Tuning a nanobody against a plant homeobox-leucine zipper protein

The target is a homeobox-leucine zipper protein from malvids, a type of plant transcription factor, and the sequence here may be just one domain of it. The site is mostly helical, with an acid-rich stretch running into a short loop and a second stretch where basic residues surround a tryptophan.

Target sequence: MEKKKRLTSEQLDSLESSFQEEIKLDPDRKMKLARELGLQPRQVAVWFQNRRARWKAKQLERLYDSLKLEFDAVSREKQKLQDEVS

Starting nanobody (VHH): QVQLQESGGGLVQAGGSLRLSCTASGRTDNINLMGWFRQAPGKDREFVAAISGSGRSTDNAGSVKGRFTISRDNAKNTVYLQMNSLKPEDTAVYYCAAEVPRGSGGYDYDYYWGQGTQVTVSS

The two are predicted to dock like this:
């Protein structure tokens, strides 16, 4: 299985700008981007799918971290109040 | 720094509808991707819907496709989730989420979410 080349910074910038404009990729935009960037249409489609997946995964991670921080802060305040009573 | 505040949650019977709102405040001039996530009690958090910075393009999880519609009013820095044909399985805390580019330089983003709004769908 031959390994594909990594995307250049210019290709990534263009893909990211296009994604920020529209997160879904219709067939005409896919073909246009592929031509402009020297990529195959499948490479463009996979990049968009992966970019959406990364956003979802990152938001889920951040939500967990925020809830944990809030829980830890409440736990410390509860312990402080318990110590002051005792 | 961006703060997100959800509203519109509540109790509704199966088959009913609710509309959630999420308003961003603080430094809001550079908010890009926004969306909704949810967590039911005892279940994993899951993606619900996303909308592009322009508001022209959306993505929905398969479980809510055709029933939920995300929309955005950039003048008000508000994103909406219209939820129709609600099912008991939609019962969850719904969290608004936002992606903001972090300054100049390569594809770094800050991620924000609200405190959540409870949606309860009774059978």
């Amino acid at each position: 299985m031959e390994k594909k080349k990594r995307l250049t910074s210019e290709q990534l910038d263009s893909l990211e700008s296009s994604f920020q404009e529209e997160i879904k990729l219709d067939p005409d935009r896919k073909m246009k981007l592929a031509r402009e960037l020297g990529l195959q249409p499948r490479q463009v489609a996979v990049w968009f799918q992966n970019r959406r997946a990364r956003w979802k995964a990152k938001q889920l991670e951040r939500l967990y971290d925020s809830l944990k921080l809030e829980f830890d802060a409440v736990s410390r305040e509860k312990q402080k109040l318990q110590d002051e009573v005792s | 720094q961006v703060q997100l505040q959800e509203s519109g949650g509540g109790l509704v019977q199966a088959g009913g509808s609710l509309r959630l709102s999420c308003t961003a405040s603080g430094r809001t001039d550079n908010i890009n991707l926004m969306g909704w996530f949810r967590q039911a009690p005892g279940k994993d958090r899951e993606f619900v819907a996303a909308i592009s910075g322009s508001g022209r393009s959306t993505d929905n999880a398969g479980s809510v496709k055709g029933r939920f519609t995300i929309s955005r009013d950039n003048a008000k820095n508000t994103v909406y989730l219209q939820m129709n044909s609600l099912k008991p399985e939609d019962t969850a805390v719904y969290y608004c989420a936002a992606e903001v580019p972090r300054g100049s330089g390569g594809y770094d983003y800050d991620y924000y979410w609200g405190q959540g709004t409870q949606v309860t769908v009774s059978s």

All structures and binding outcomes here are computer predictions, with nothing measured. Numbering runs sequentially along each chain and follows no antibody scheme.

At the start, the binder's CDR2 lies along target residues Glu21 to Lys24. Its CDR3 reaches both helical stretches, while CDR1 and framework side chains help cover target Trp55. Each step mutates the working design, meaning the best one so far, and is compared with it.

When Asn30Gly/Gly103Ser is introduced in step 1, predicted binding improves. Binder position 30 is in CDR1 and 103 is in CDR3, and neither keeps a steady contact with the target before or after. The contacts therefore don't explain the gain, and neither mutation can be credited alone. The pair goes into the working design.

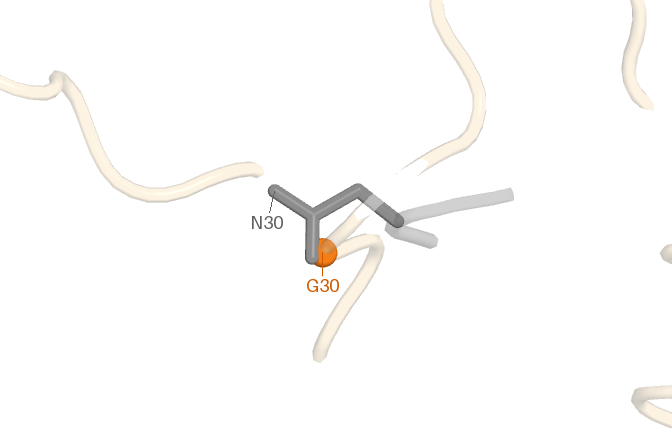
Asn30Gly, with the old side chain gray and the new one orange; target residues, blue in close-ups, are too distant to appear here. Each close-up shows one of several predicted models, with close polar atoms joined by dashes; the text counts only contacts that most of the models share.

Where Asp59Leu is made in step 2, modelled affinity falls sharply. The binder's Asp59, in CDR2, rests against target Lys24 and forms salt bridges with it and with target Lys56. With leucine, no reliable bound arrangement emerges. Leucine has a similar branched shape but no charge, so it probably leaves those lysines without a partner. Asp59 stays.

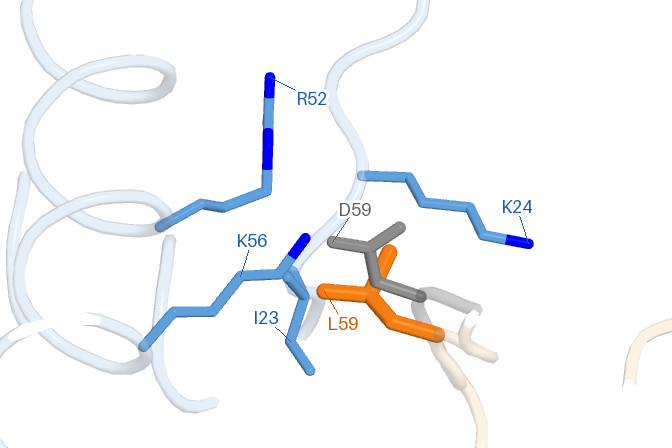
Asp59Leu with target Ile23, Lys24, Arg52 and Lys56.

Introducing Glu99Trp in step 3 greatly decreases predicted affinity. The binder's Glu99, in CDR3, pairs with target Arg51 and lies against target Trp55. Tryptophan cannot make that salt bridge and may be too bulky for the space, although the variant's placement is too uncertain to show what it touches. The mutation is dropped.

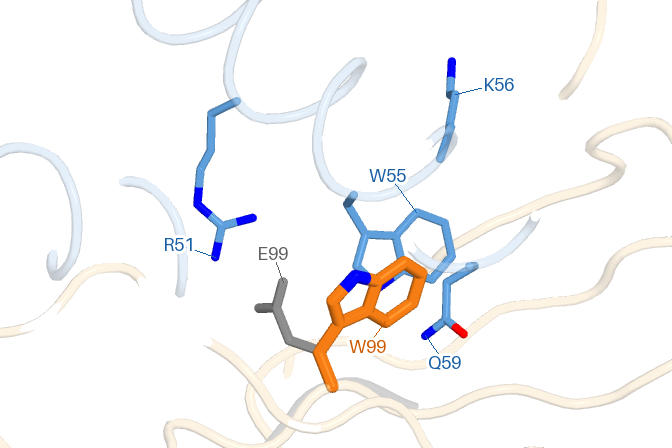
Glu99Trp, overlaid on the earlier pose, with target Arg51, Trp55, Lys56 and Gln59.

After Gly35Asn/Tyr111Lys in step 4, the binder is expected to hold the target far more loosely than the working design does. Its Gly35, in CDR1, only grazes target Trp55, whereas its Tyr111, in CDR3, lies across target Trp55, Lys58, Gln59 and Arg62. The variant has no dependable pose. Lysine trades a broad ring for a positive charge near basic residues, and asparagine may crowd the tryptophan, but this step cannot separate the two effects. Neither mutation is kept.

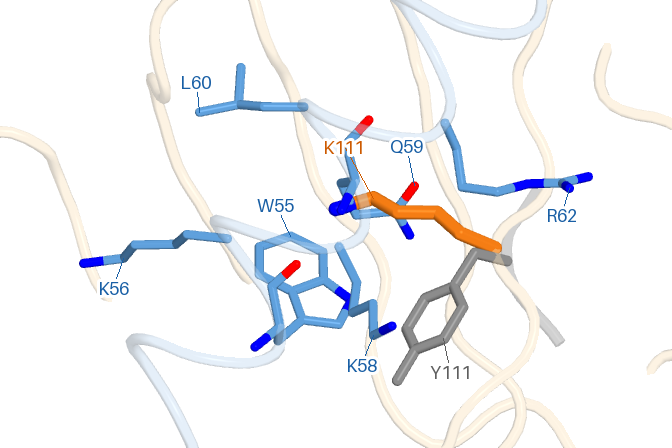
Tyr111Lys, overlaid on the earlier pose, with target residues including Trp55, Lys58, Gln59 and Arg62.

Step 5, Ser57Gln/Glu99Lys, is predicted to be strongly affinity-reducing. The binder's Ser57, in CDR2, touches target Glu22 and hydrogen-bonds to the backbone of target Ile23, a close fit that the longer glutamine might not reproduce. Glu99Lys reverses the charge facing target Arg51. The new contacts cannot be read with confidence, and either mutation could be responsible, though losing the salt bridge would fit step 3. Both are discarded.

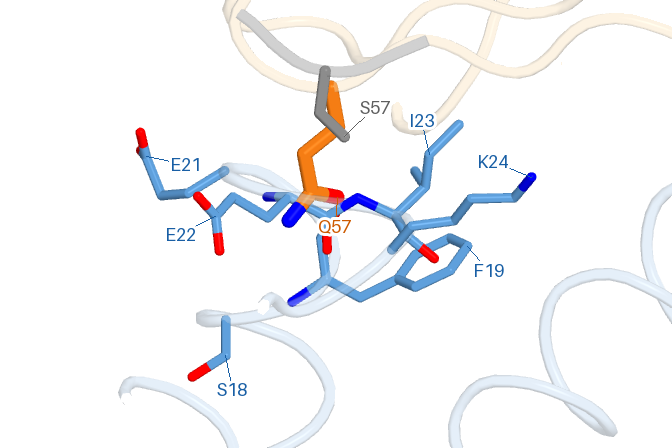
Ser57Gln, overlaid on the earlier pose, with target residues including Glu21, Glu22, Ile23 and Lys24.

The outcome of Asp59Phe/Tyr111Ile in step 6 is a large loss of computed binding. Phenylalanine removes the charge that paired with target Lys24 and Lys56, and isoleucine removes the ring beside target Trp55 and Lys58. Again no convincing complex forms in the model. Judging from step 2, losing the aspartate could be enough, so this says little about isoleucine itself. The working design is unchanged.

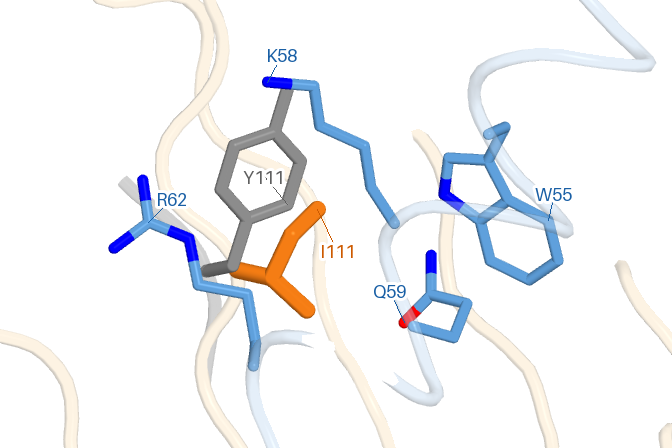
Tyr111Ile with target Trp55, Lys58, Gln59 and Arg62.

When Leu33Ile/Pro101Arg goes into the working design in step 7, predicted binding improves. In the binder's CDR1, isoleucine covers the same hydrophobic patch as leucine did: target Phe19, Ile23 and Trp55. CDR3 position 101 has no lasting contact as either proline or arginine, and framework Arg45 loses its contact with target Leu60. Isoleucine may fit the patch better, or arginine may favor the target's acidic stretch from a distance, but the contacts establish neither. Both are carried forward.

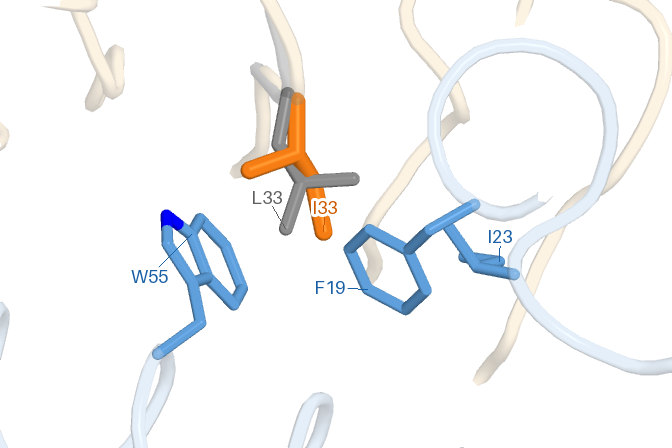
Leu33Ile with target Phe19, Ile23 and Trp55.

Where Met34Glu is made in step 8, modelled affinity is essentially preserved. This CDR1 residue only brushes target Trp55 in either form, which may be why such a different side chain is tolerated. The backbone of binder Ile31 gains a hydrogen bond to target Gln20 without a clear benefit, so Met34 stays.

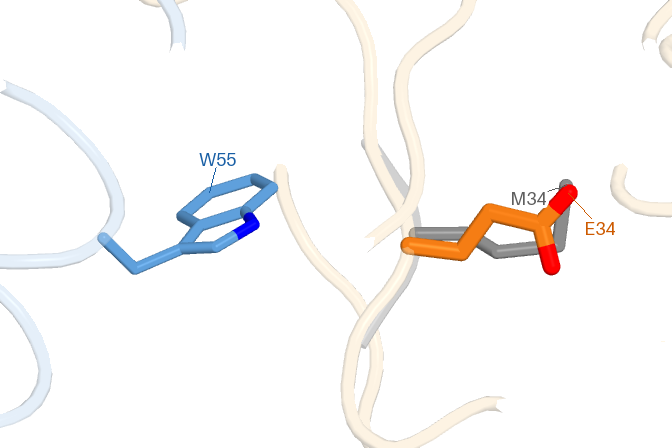
Met34Glu with target Trp55.

Introducing Tyr111Arg/Tyr112Phe in step 9 decreases predicted affinity. In CDR3, Arg111 still touches target Trp55 and hydrogen-bonds to the backbone of target Arg54 and Trp55, but it gives up the tyrosine's packing against target Lys58 and Gln59. Binder position 112 loses its faint contact with that glutamine.

The whole binder also shifts. Its Ala97 meets target Trp55 and its Arg101 reaches target Asp13 and Glu16, while its Ile33 leaves target Ile23 and its Phe37 leaves target Gln59 and Leu60. The new contacts apparently do not make up for the lost packing, and neither mutation is kept.

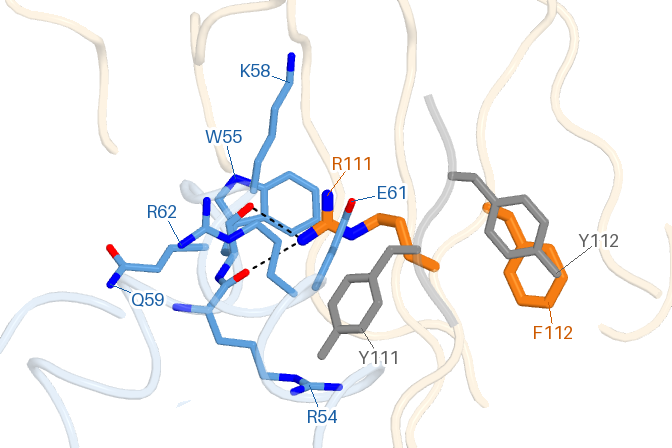
Tyr111Arg/Tyr112Phe with target Arg54, Trp55, Lys58, Gln59, Glu61 and Arg62.

After Tyr111His in step 10, the binder is expected to hold on about as tightly as the working design. Histidine keeps the contact with target Lys58 and hydrogen-bonds to target Gln59, although its packing against target Trp55 goes, as does the bond from binder Ala98's backbone to that glutamine. A flat, polar ring seems an adequate substitute here. With no gain, Tyr111 remains.

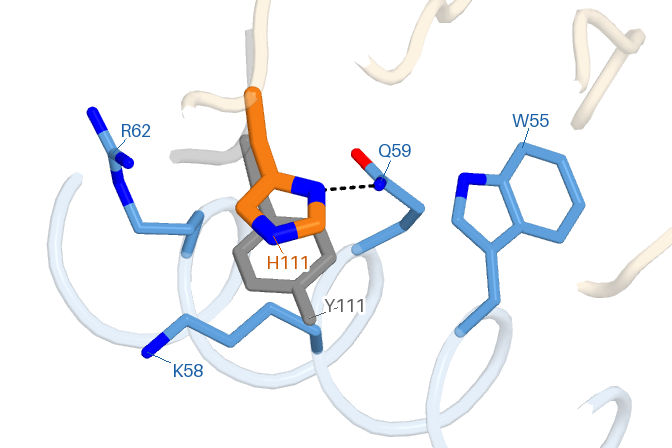
Tyr111His with target Trp55, Lys58, Gln59 and Arg62.

Step 11, Tyr111Lys alone, is computed to be strongly affinity-reducing. Lysine touches target Trp55 and bonds to the backbone of target Trp55 and Ala57, abandoning target Lys58 and Gln59. The pose moves: binder Ala97 meets target Trp55, but framework Phe37 loses target Gln59 and Leu60, and framework Arg45 loses target Leu63. This mutation is thus sufficient for a loss like that in step 4. Together with step 9, it suggests that a long, positive side chain here seeks other partners at the expense of framework packing. It is dropped.

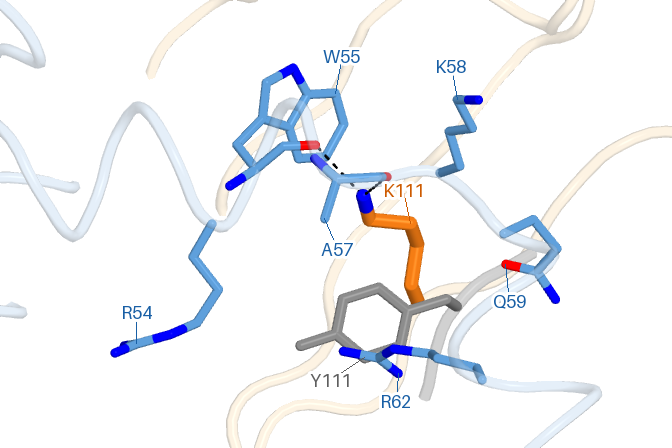
Tyr111Lys with target Arg54, Trp55, Ala57, Lys58, Gln59 and Arg62.

The outcome of Thr58Ala in step 12 is no real change in predicted binding. Either residue at this CDR2 position makes only glancing contact with target Ile23 and Lys24, so the threonine hydroxyl seems dispensable. Elsewhere, binder Trp113 gains a hydrogen bond to the backbone of target Gln59, while binder Arg45 and Tyr95 lose target Tyr64 and Leu63, respectively. The working design keeps Thr58.

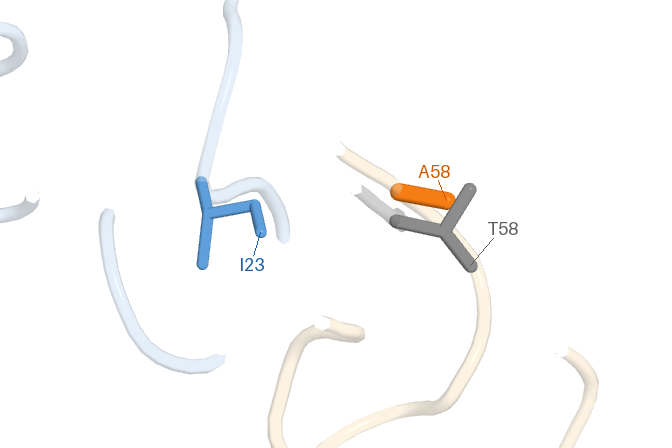
Thr58Ala with target Ile23.

When Ile33Leu/Met34Tyr is introduced in step 13, modelled binding declines. The restored CDR1 leucine touches target Phe19 and Trp55 but misses Ile23, and the tyrosine next to it hardly reaches the target. Binder Asp59 loses its salt bridge to target Lys24, although the backbone of binder Thr58 gains a bond to that lysine. Binder Arg101 also takes over from Tyr107 at target Asp13 and Glu16. Leucine did reach target Ile23 in the starting design, so the reversion alone may not explain this rearrangement. Both mutations are set aside.

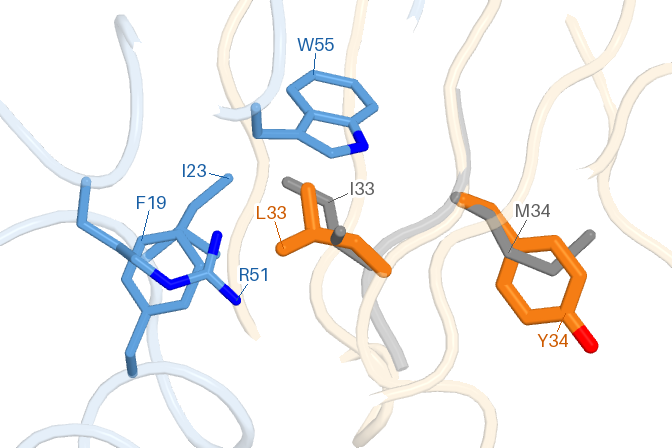
Ile33Leu/Met34Tyr with target Phe19, Ile23, Arg51 and Trp55.

Where Gly53Ala is made in step 14, predicted affinity climbs. The CDR2 glycine forms a backbone-to-backbone hydrogen bond with target Gln20. Alanine keeps that bond and adds packing against the same residue, and binder Asp59 now rests against target Arg52. The added methyl probably fills a little space and may also steady the loop, since alanine is less flexible than glycine. It joins the working design.

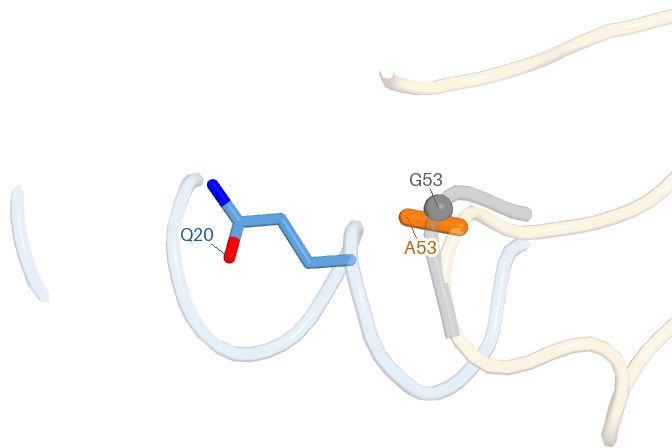
Gly53Ala with target Gln20.

Introducing Arg56Asn in step 15 lowers computed affinity. The binder's Arg56, in CDR2, forms a salt bridge with target Glu21 but also sits near the like charge of target Arg29. The shorter, neutral asparagine scarcely reaches the glutamate, and binder Asp59 loses its packing against target Arg52. The salt bridge appears to be worth more than any relief from repulsion, so Arg56 stays.

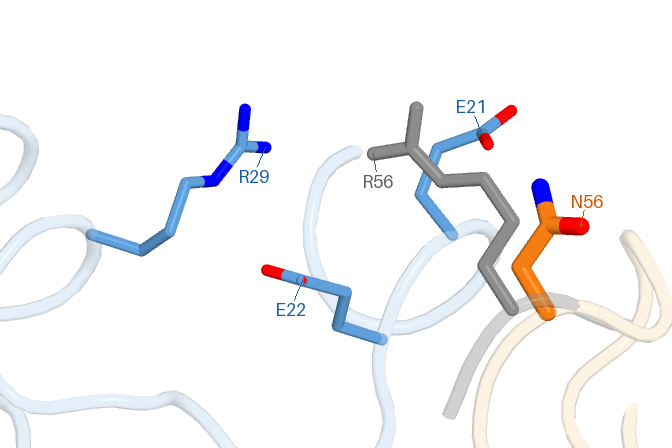
Arg56Asn with target Glu21, Glu22 and Arg29.

After Tyr107Arg in step 16, the binder is predicted to hold the target more tightly than the working design does. The CDR3 tyrosine lies against target Asp13 and Glu16, both acidic. Arginine forms a salt bridge with that aspartate while lying along target Leu12 and Glu16, so it plausibly adds a complementary charge without sacrificing packing. The mutation is kept.

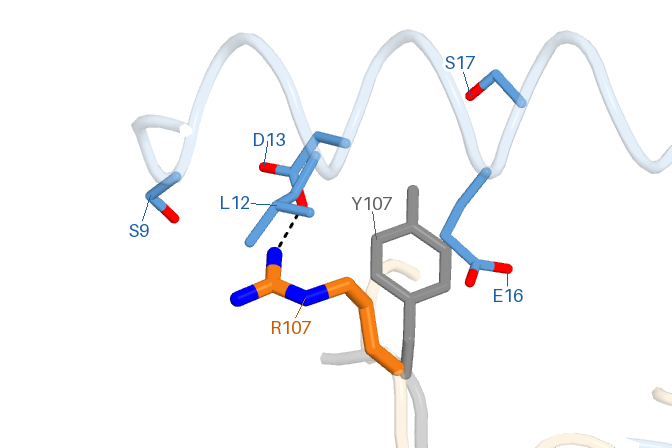
Tyr107Arg with target Ser9, Leu12, Asp13, Glu16 and Ser17.

The best design overall carries Asn30Gly/Leu33Ile/Gly53Ala/Pro101Arg/Gly103Ser/Tyr107Arg. It is predicted to bind far better than the start, and its interface is modelled with confidence.

Final sequence: QVQLQESGGGLVQAGGSLRLSCTASGRTDGINIMGWFRQAPGKDREFVAAISASGRSTDNAGSVKGRFTISRDNAKNTVYLQMNSLKPEDTAVYYCAAEVRRSSGGRDYDYYWGQGTQVTVSS

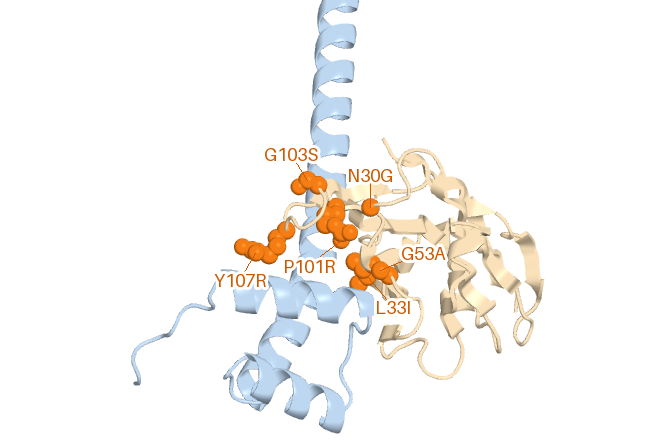
The whole final complex, with the target pale blue, the binder pale orange and side chains that differ from the start as orange spheres.

For this target, the predictions favor matching charge patch by patch. The binder does best with acids facing the basic residues: Asp59 for target Lys24, Arg52 and Lys56, and Glu99 for target Arg51. Arginines suit the acidic side, with binder Arg56 meeting target Glu21 and Glu22 and binder Arg107 meeting target Asp13.

The favored models also surround target Trp55 with the binder's hydrophobic Ile33, Phe37 and Phe47, keep a ring at binder position 111 (tyrosine or histidine), and place a small alanine at 53 against target Gln20. Binder positions 34 and 58 each tolerate the one single mutation tried, while the individual value of the mutations at 30, 33, 101 and 103 is unresolved. The changes to avoid, on these predictions, are replacing the binder's acids at 59 and 99 with hydrophobic or positive residues, giving up the salt bridge at 56, and putting a long, positive side chain, especially lysine, at 111.